User: My target is a bacterial DUF5615 domain-containing protein, possibly just one domain of it, and my starting design is a 63-residue minibinder.

Target: MGTLSTELAPHAERLSSQPRIYADANVPAGIVAHMRNGLRWDVLFVLEEDGLRRAADVKHYRLAQQLRRTLVTMDRDYLDDRRFPPDEGSGVLVINAPNEDQLILLLHRIDRVLFRAVAPVAEPAGLPLAGRKLQVHTDWERDET

Starting binder: HLVLRTLRIRVIVKNRAEAERLFKRYRKEYRHLLNPVFILEFTRDPKGRRVPTFIAIYDEPAQ

Predicted starting complex, target first:
Amino acid sequence: MGTLSTELAPHAERLSSQPRIYADANVPAGIVAHMRNGLRWDVLFVLEEDGLRRAADVKHYRLAQQLRRTLVTMDRDYLDDRRFPPDEGSGVLVINAPNEDQLILLLHRIDRVLFRAVAPVAEPAGLPLAGRKLQVHTDWERDET
Amino acid sequence: HLVLRTLRIRVIVKNRAEAERLFKRYRKEYRHLLNPVFILEFTRDPKGRRVPTFIAIYDEPAQ
Repeated sequence: MGTLSTELAPHAERLSSQPRIYADANVPAGIVAHMRNGLRWDVLFVLEEDGLRRAADVKHYRLAQQLRRTLVTMDRDYLDDRRFPPDEGSGVLVINAPNEDQLILLLHRIDRVLFRAVAPVAEPAGLPLAGRKLQVHTDWERDET
Repeated sequence: HLVLRTLRIRVIVKNRAEAERLFKRYRKEYRHLLNPVFILEFTRDPKGRRVPTFIAIYDEPAQ
């Protein structure tokens, strides 16, 4: 896609040393607020963008790549390589936790081990998870599907 | 004040069930370590087959 809407232009032009996130609609709003305020992540949240609320998953996958943002979602469908080719993606984090408090703890761990473990640069050169797909949680024993 | 080091363990597995067995073993064996993160990452081998990798990440006190 060579064209971004005017509503999305601020999200494309921001340069930052902080993690750049594309948060799927299924991520709770309180969690997005914590990403921004507690973790200082740069978050585009789908539910805040009128043009994105009803968009198909494939559009979200492509926009995250175009905007150079890691896609954070609770939806395992993004792990399907046929629908969402890894070499065309900006990175997928599928997160899962039993409640919001545990999800906040998981996000702090993600920040430390996946984002801060990469040496900071004067300007962003790439996406730390580009082409990768990770399913991350603190409790693997759950019977979630 | 406590100085921590990151311990990272990676194991290629055949499937999710194998990752779950490693998760249970590592929870028990390494419960003395701090702040666990368990990851199932999906990569591809040279023949293009999908390869799941179990990753356990812990903090341990630096000596």

What is the site like?

Expert: It centers on the target strand from R132 to H137. Nearby are a helix bearing L106, R109, R112 and V113, a loop carrying D139 and W140, and a patch around L79 and D81. All structures and binding effects here are computed, not measured, and may be mistaken.

User: The starting design is the first baseline, and all substitutions are in the binder. F23 in its helix and L40 in its second strand both touch target W140. Does F23S/L40K undermine binding?

Expert: No, it is predicted to keep pace, so the baseline stays. S23 loses contact, while K40 keeps the backbone hydrogen bond to target Q135 and leans on that residue, perhaps compensating. Binder F42 loses its backbone bond to target K133.

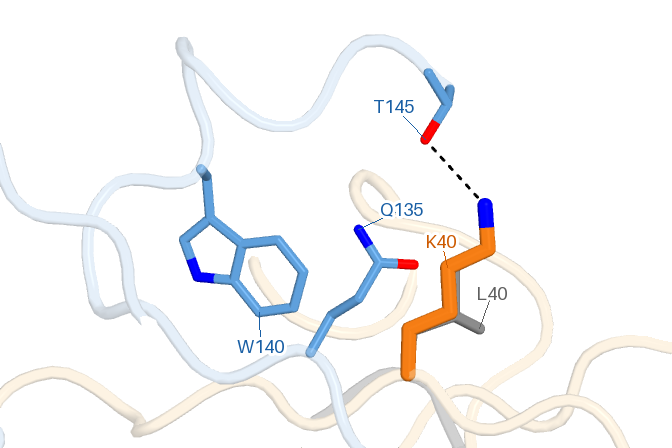
L40K beside target Q135, W140 and T145, with the old side chain gray, the new one orange and target residues blue. Throughout, dashed lines are the polar contacts of just the one model drawn; the text follows the consensus of the predictions, so the two can differ.

User: Loop residue R44 forms a salt bridge with target D81. How does R44Q stack up against the baseline?

Expert: Roughly level in the predictions, and it is not kept. Q44 only grazes D81, so the bridge seems dispensable.

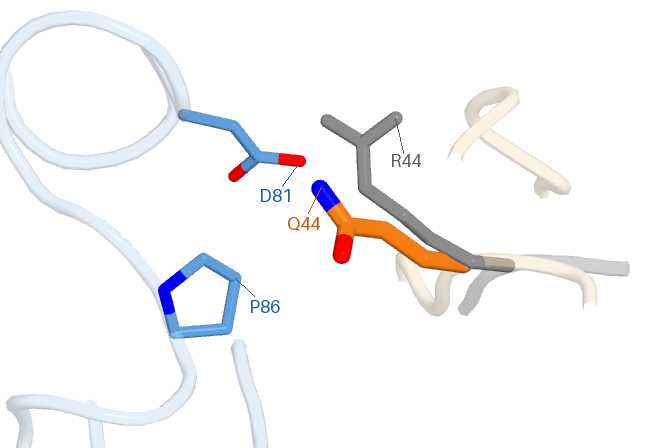
R44Q with target D81 and P86.

User: F38, in the second strand, pairs its backbone with target H137 and touches W140. Which way does F38Y shift affinity?

Expert: Upward, the predictions say, making this the baseline. Y38 keeps the backbone bond but leaves W140. Its hydroxyl may suit the polar surroundings, though the contacts don't explain the gain.

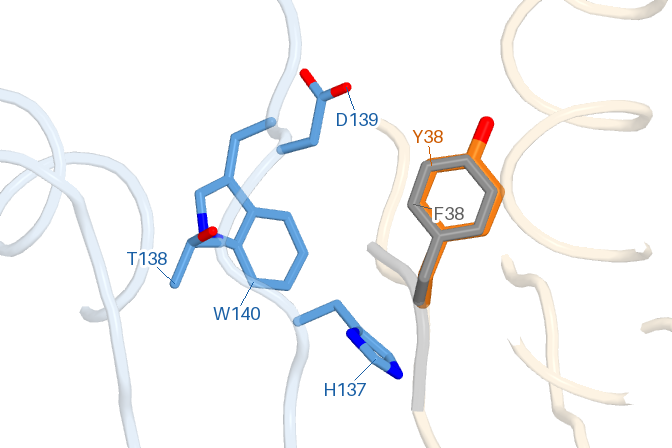
F38Y with target H137, T138, D139 and W140.

User: E41, on the same strand, bridges to target R132 and touches L134. Does E41M tend to improve or spoil binding?

Expert: It is predicted to spoil it badly, and is dropped. No reliable bound arrangement emerges. Methionine cannot pair with R132's charge, which suggests that this bridge anchors the strand.

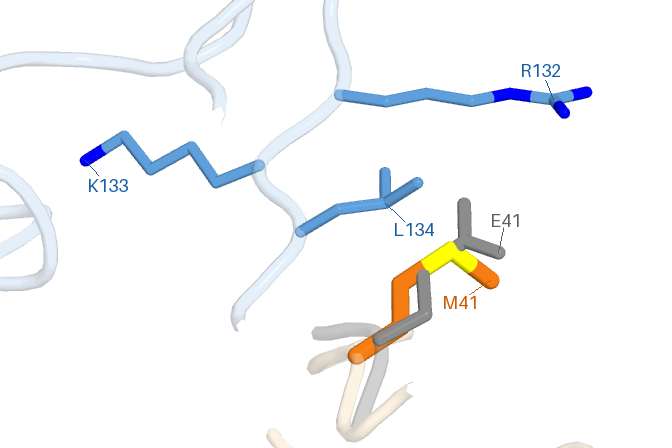
E41M with target R132, K133 and L134.

User: Helix residue R27 now bridges to target D139, R44 bridges to D81, and I57 in the third strand touches V113. Weaker or stronger with R27E/R44V/I57D?

Expert: Far weaker in the model, with no dependable placement, so the baseline stands. Both bridges are removed, and acids would face acidic D139 and nonpolar V113. Any of these could be responsible.

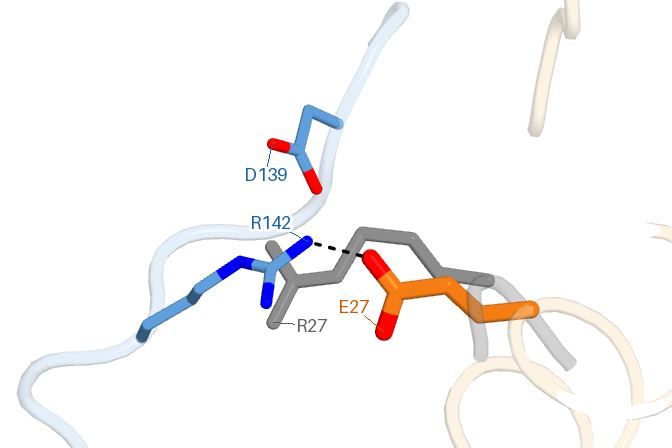
R27E with target D139 and R142.

User: In the helix, E20 now has no lasting contact and F23 rests against target D139. Would E20Q/F23R bind less well?

Expert: No, it is predicted to bind better and becomes the baseline. Q20 stays free, R23 grazes target E141, and binder P36 and Y38 reach D139. Less negative charge near this acidic loop may help, but neither substitution is isolated.

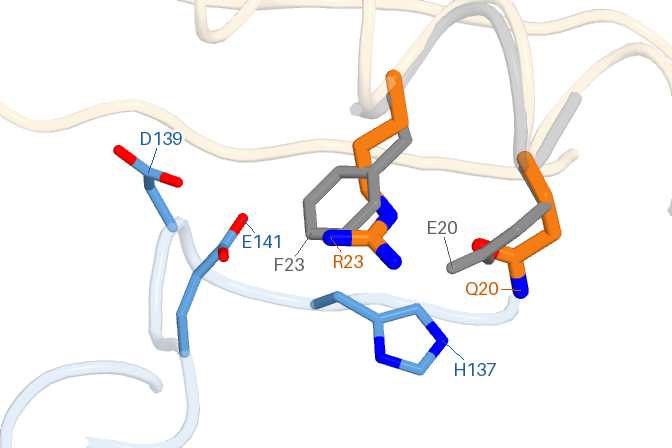
F23R and E20Q with target H137, D139 and E141.

User: R23 only brushes target E141, and loop residue K47 has no regular partner. Does R23F/K47E undermine the baseline?

Expert: No, it builds on it in the predictions and takes over. F23 lies against target D139, W140 and E141, while E47 stays free. Binder A19, Q20 and L40 gain W140 as P36 and Y38 release D139. Better burial of the tryptophan may help, though K47E could contribute.

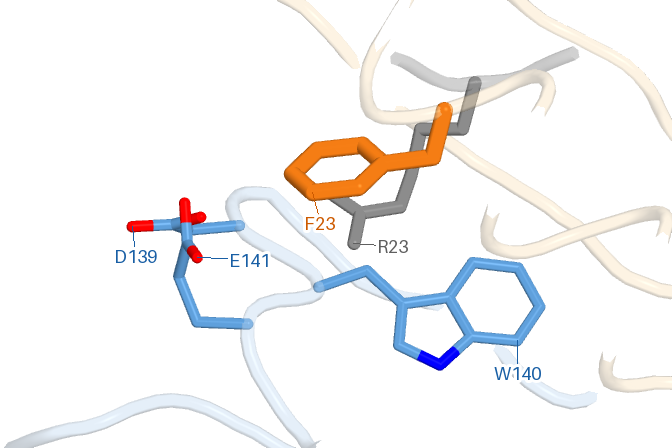
R23F with target D139, W140 and E141.

User: T6, in the first strand, hydrogen-bonds to target R112. How does T6I stack up?

Expert: Ahead in predicted binding, so it becomes the baseline. I6 rests against R112, and covering the arginine's nonpolar stem may be worth more than the lost hydrogen bond.

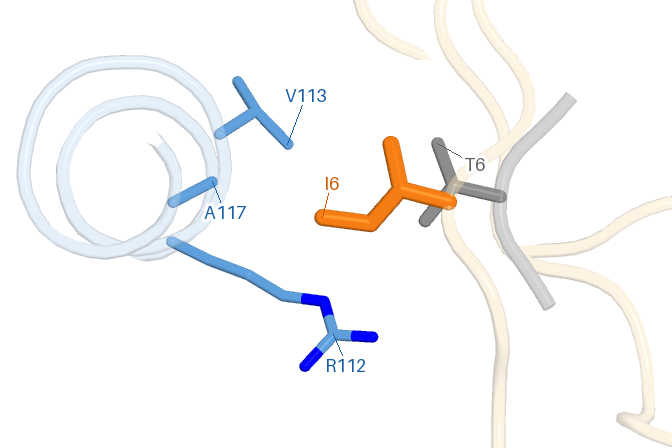
T6I with target R112, V113 and A117.

User: Helix residue K28 has no stable hold on the target. Predict the direction for K28R.

Expert: Neither direction; affinity is likely unchanged, and the baseline stays. R28 keeps the charge and likewise finds no partner.

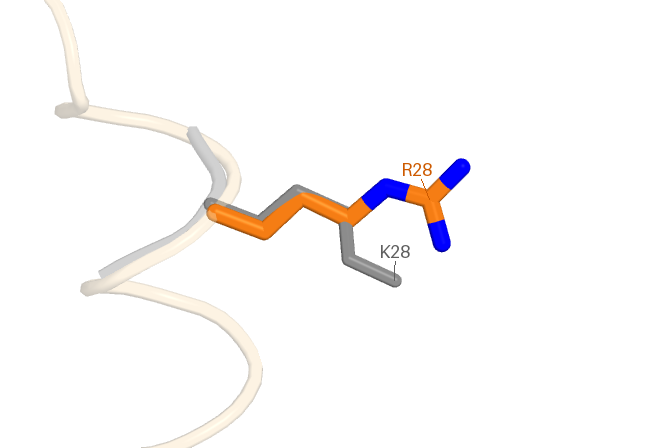
K28R, with no target residue close enough to draw.

User: I6 touches target R112, while Y38 bonds to H137 and touches T138. Does I6V/Y38F improve or spoil binding?

Expert: It is predicted to spoil it, and is set aside. The shorter V6 hardly reaches R112, while F38 keeps its contacts and adds target W140. Reduced packing and the missing hydroxyl are both plausible causes.

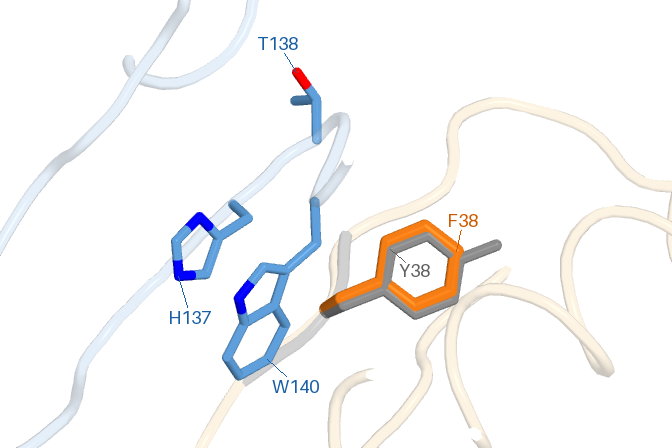
Y38F with target H137, T138 and W140.

User: Helix residue R16 hydrogen-bonds to target Q135 and bridges to E144, but sits near the like-charged R76. R44 still bridges to D81. Weaker or stronger with R16Q/R44N?

Expert: Weaker, by prediction, so it is not kept. Q16 bonds to target R76 and touches W140, while N44 loses contact. Relieving the repulsion apparently fails to repay the lost bridges. The tolerated R44Q points toward position 16, without proving it.

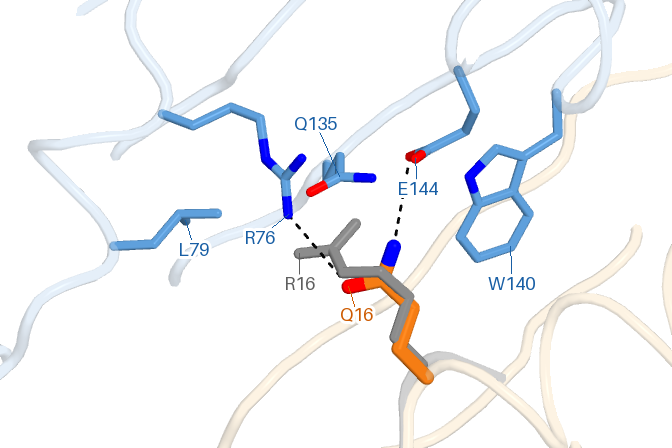
R16Q with target R76, L79, Q135, W140 and E144.

User: Loop residue I12 and helix residue K28 have no lasting contacts. R50, in a loop, bonds to target L79's backbone and bridges to D81. Would I12L/K28R/R50Y bind less well?

Expert: No, better binding is predicted, and this becomes the baseline. The binder shifts: R28 meets target W140, while L12 and Y50 stay free. Binder L4 gains target R109 and R112, and R16 leaves R76 to bond with L79's backbone. I6 loses R112, and binder R8 loses its bond to V113's backbone. The new seating may explain the gain, but no single substitution can be credited.

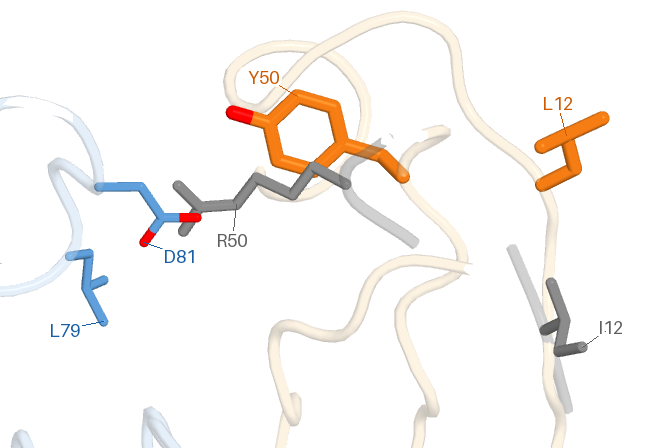
R50Y and I12L with target L79 and D81.

User: R28 and loop residue R31 both touch target W140. Does R28N/R31K undermine that?

Expert: No, predicted binding keeps pace, and the baseline stays. N28 and K31 both still touch W140, so arginine seems unnecessary at either position.

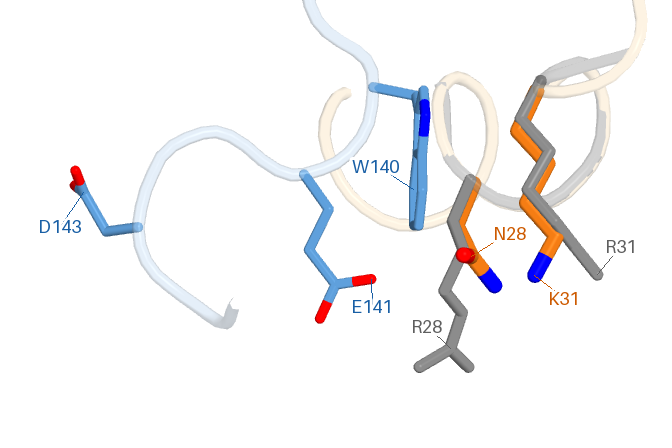
R28N and R31K with target W140, E141 and D143.

User: R8, in the first strand, now has no persistent target contact. How does R8M stack up?

Expert: Far behind in the predictions, so it is dropped. M8 also stays free, but the binder moves. L4 loses target R109 and R112, and R16 leaves L79's backbone for Q135 and the repulsive R76. R8 may support the favorable seating indirectly; its own contacts offer no explanation.

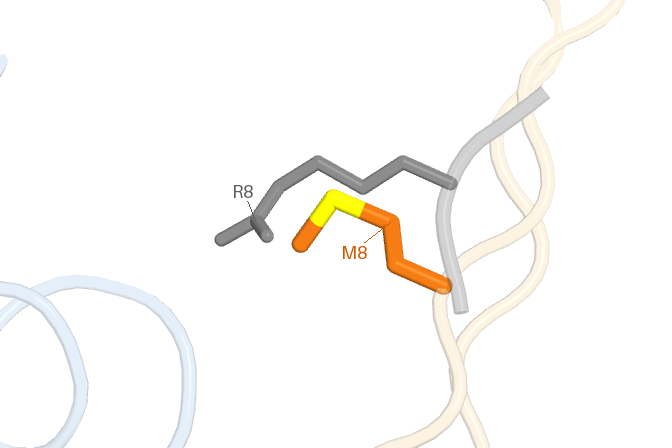
R8M with the old binder laid onto the new pose and no target residue close enough to draw.

User: R16 bonds to target L79's backbone and touches D80. Y38 bonds to H137 and touches T138 and D139. Which way does R16Q/Y38R shift affinity?

Expert: Sharply downward in the predictions, so the baseline holds. The model finds no trustworthy docking. Glutamine may not replace R16's reach and charge, and R38 could be repelled by target R109, but these effects cannot be separated.

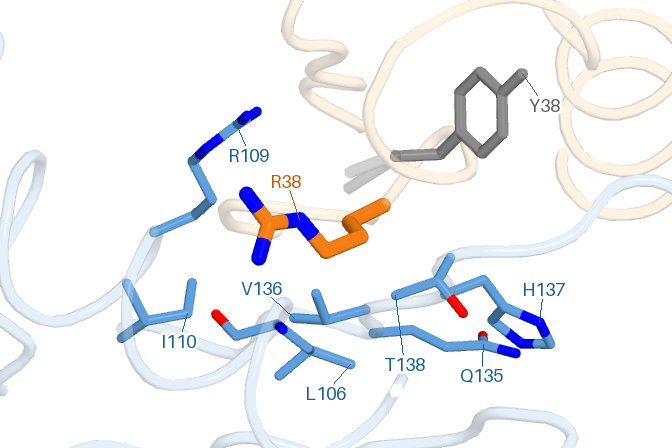
Y38R laid onto the earlier design's pose, with target residues including R109, H137 and T138.

User: I6 now touches target V113, and Y38 sits as before. Does I6M/Y38H improve or spoil binding?

Expert: It is expected to spoil it, and is not kept. M6 still touches V113. H38 keeps the backbone bond but leaves target T138 and D139, while binder R27 loses D139 and W140. A looser grip on that loop may be the cause, though M6 could share the blame.

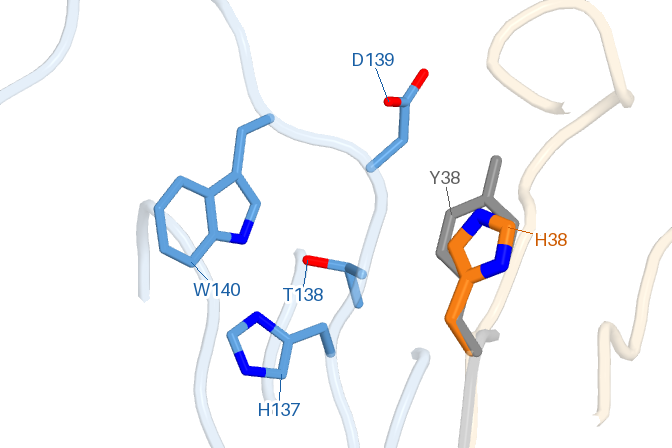
Y38H with target H137, T138, D139 and W140.

User: I57 touches target V113 and hydrogen-bonds through its backbone to R109. Weaker or stronger with I57Q?

Expert: Neither, by prediction, so the baseline stays. Q57 keeps both contacts, suggesting that a neutral polar side chain also fits here.

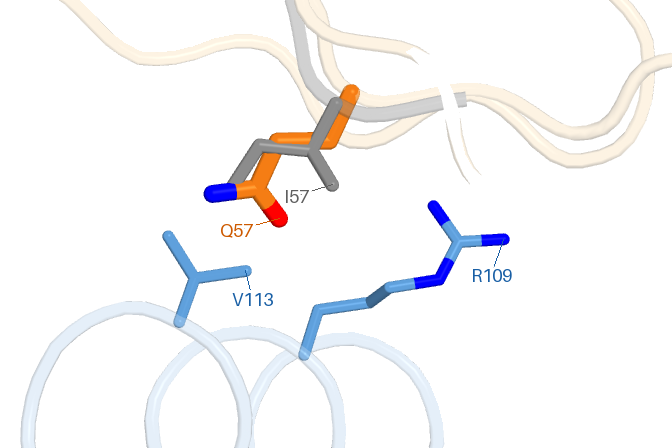
I57Q with target R109 and V113.

User: Which design is best overall?

Expert: The one carrying T6I/I12L/E20Q/K28R/F38Y/K47E/R50Y. It is predicted to bind far better than the start, with a confidently modelled interface.

Final binder: HLVLRILRIRVLVKNRAEAQRLFKRYRREYRHLLNPVYILEFTRDPEGRYVPTFIAIYDEPAQ

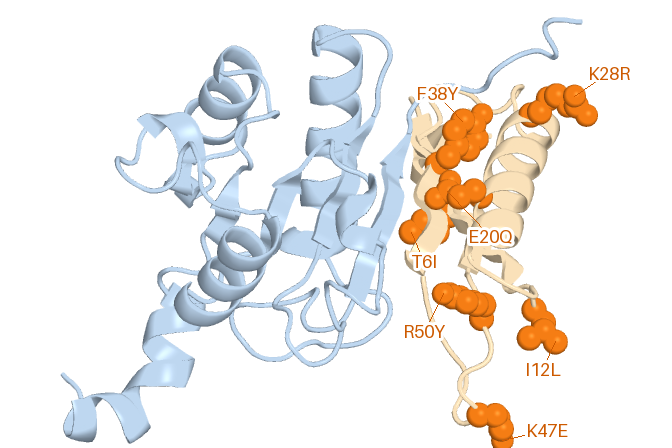
The final complex, with the target pale blue, the binder pale orange and side chains that differ from the start as orange spheres.

User: What does this target want from a binder?

Expert: The predictions favor a strand that pairs edge to edge with the target, with binder positions 38, 40 and 42 bonding to the backbones of target H137, Q135 and K133. Along it, they favor an acid at 41 facing target R132 and tyrosine at 38. Nonpolar I39 and F42 cover target L134, V136 and L79, though neither is varied.

Against the target helix, they favor isoleucine at binder position 6, supported by L4 and V37. In the binder helix, the best design sets R16 against target L79, F23 against Q135 and H137, and R27 against the D139–W140 loop. Binder positions 28, 31, 44 and 57 tolerate the conservative or neutral polar replacements N, K, Q and Q, respectively.

The clearest predicted hazards are methionine in place of E41 or R8, even though R8 has no lasting target contact in the best design. Replacing R16 or Y38, or putting acids at 27 and 57, also looks risky, but that evidence comes from combined substitutions.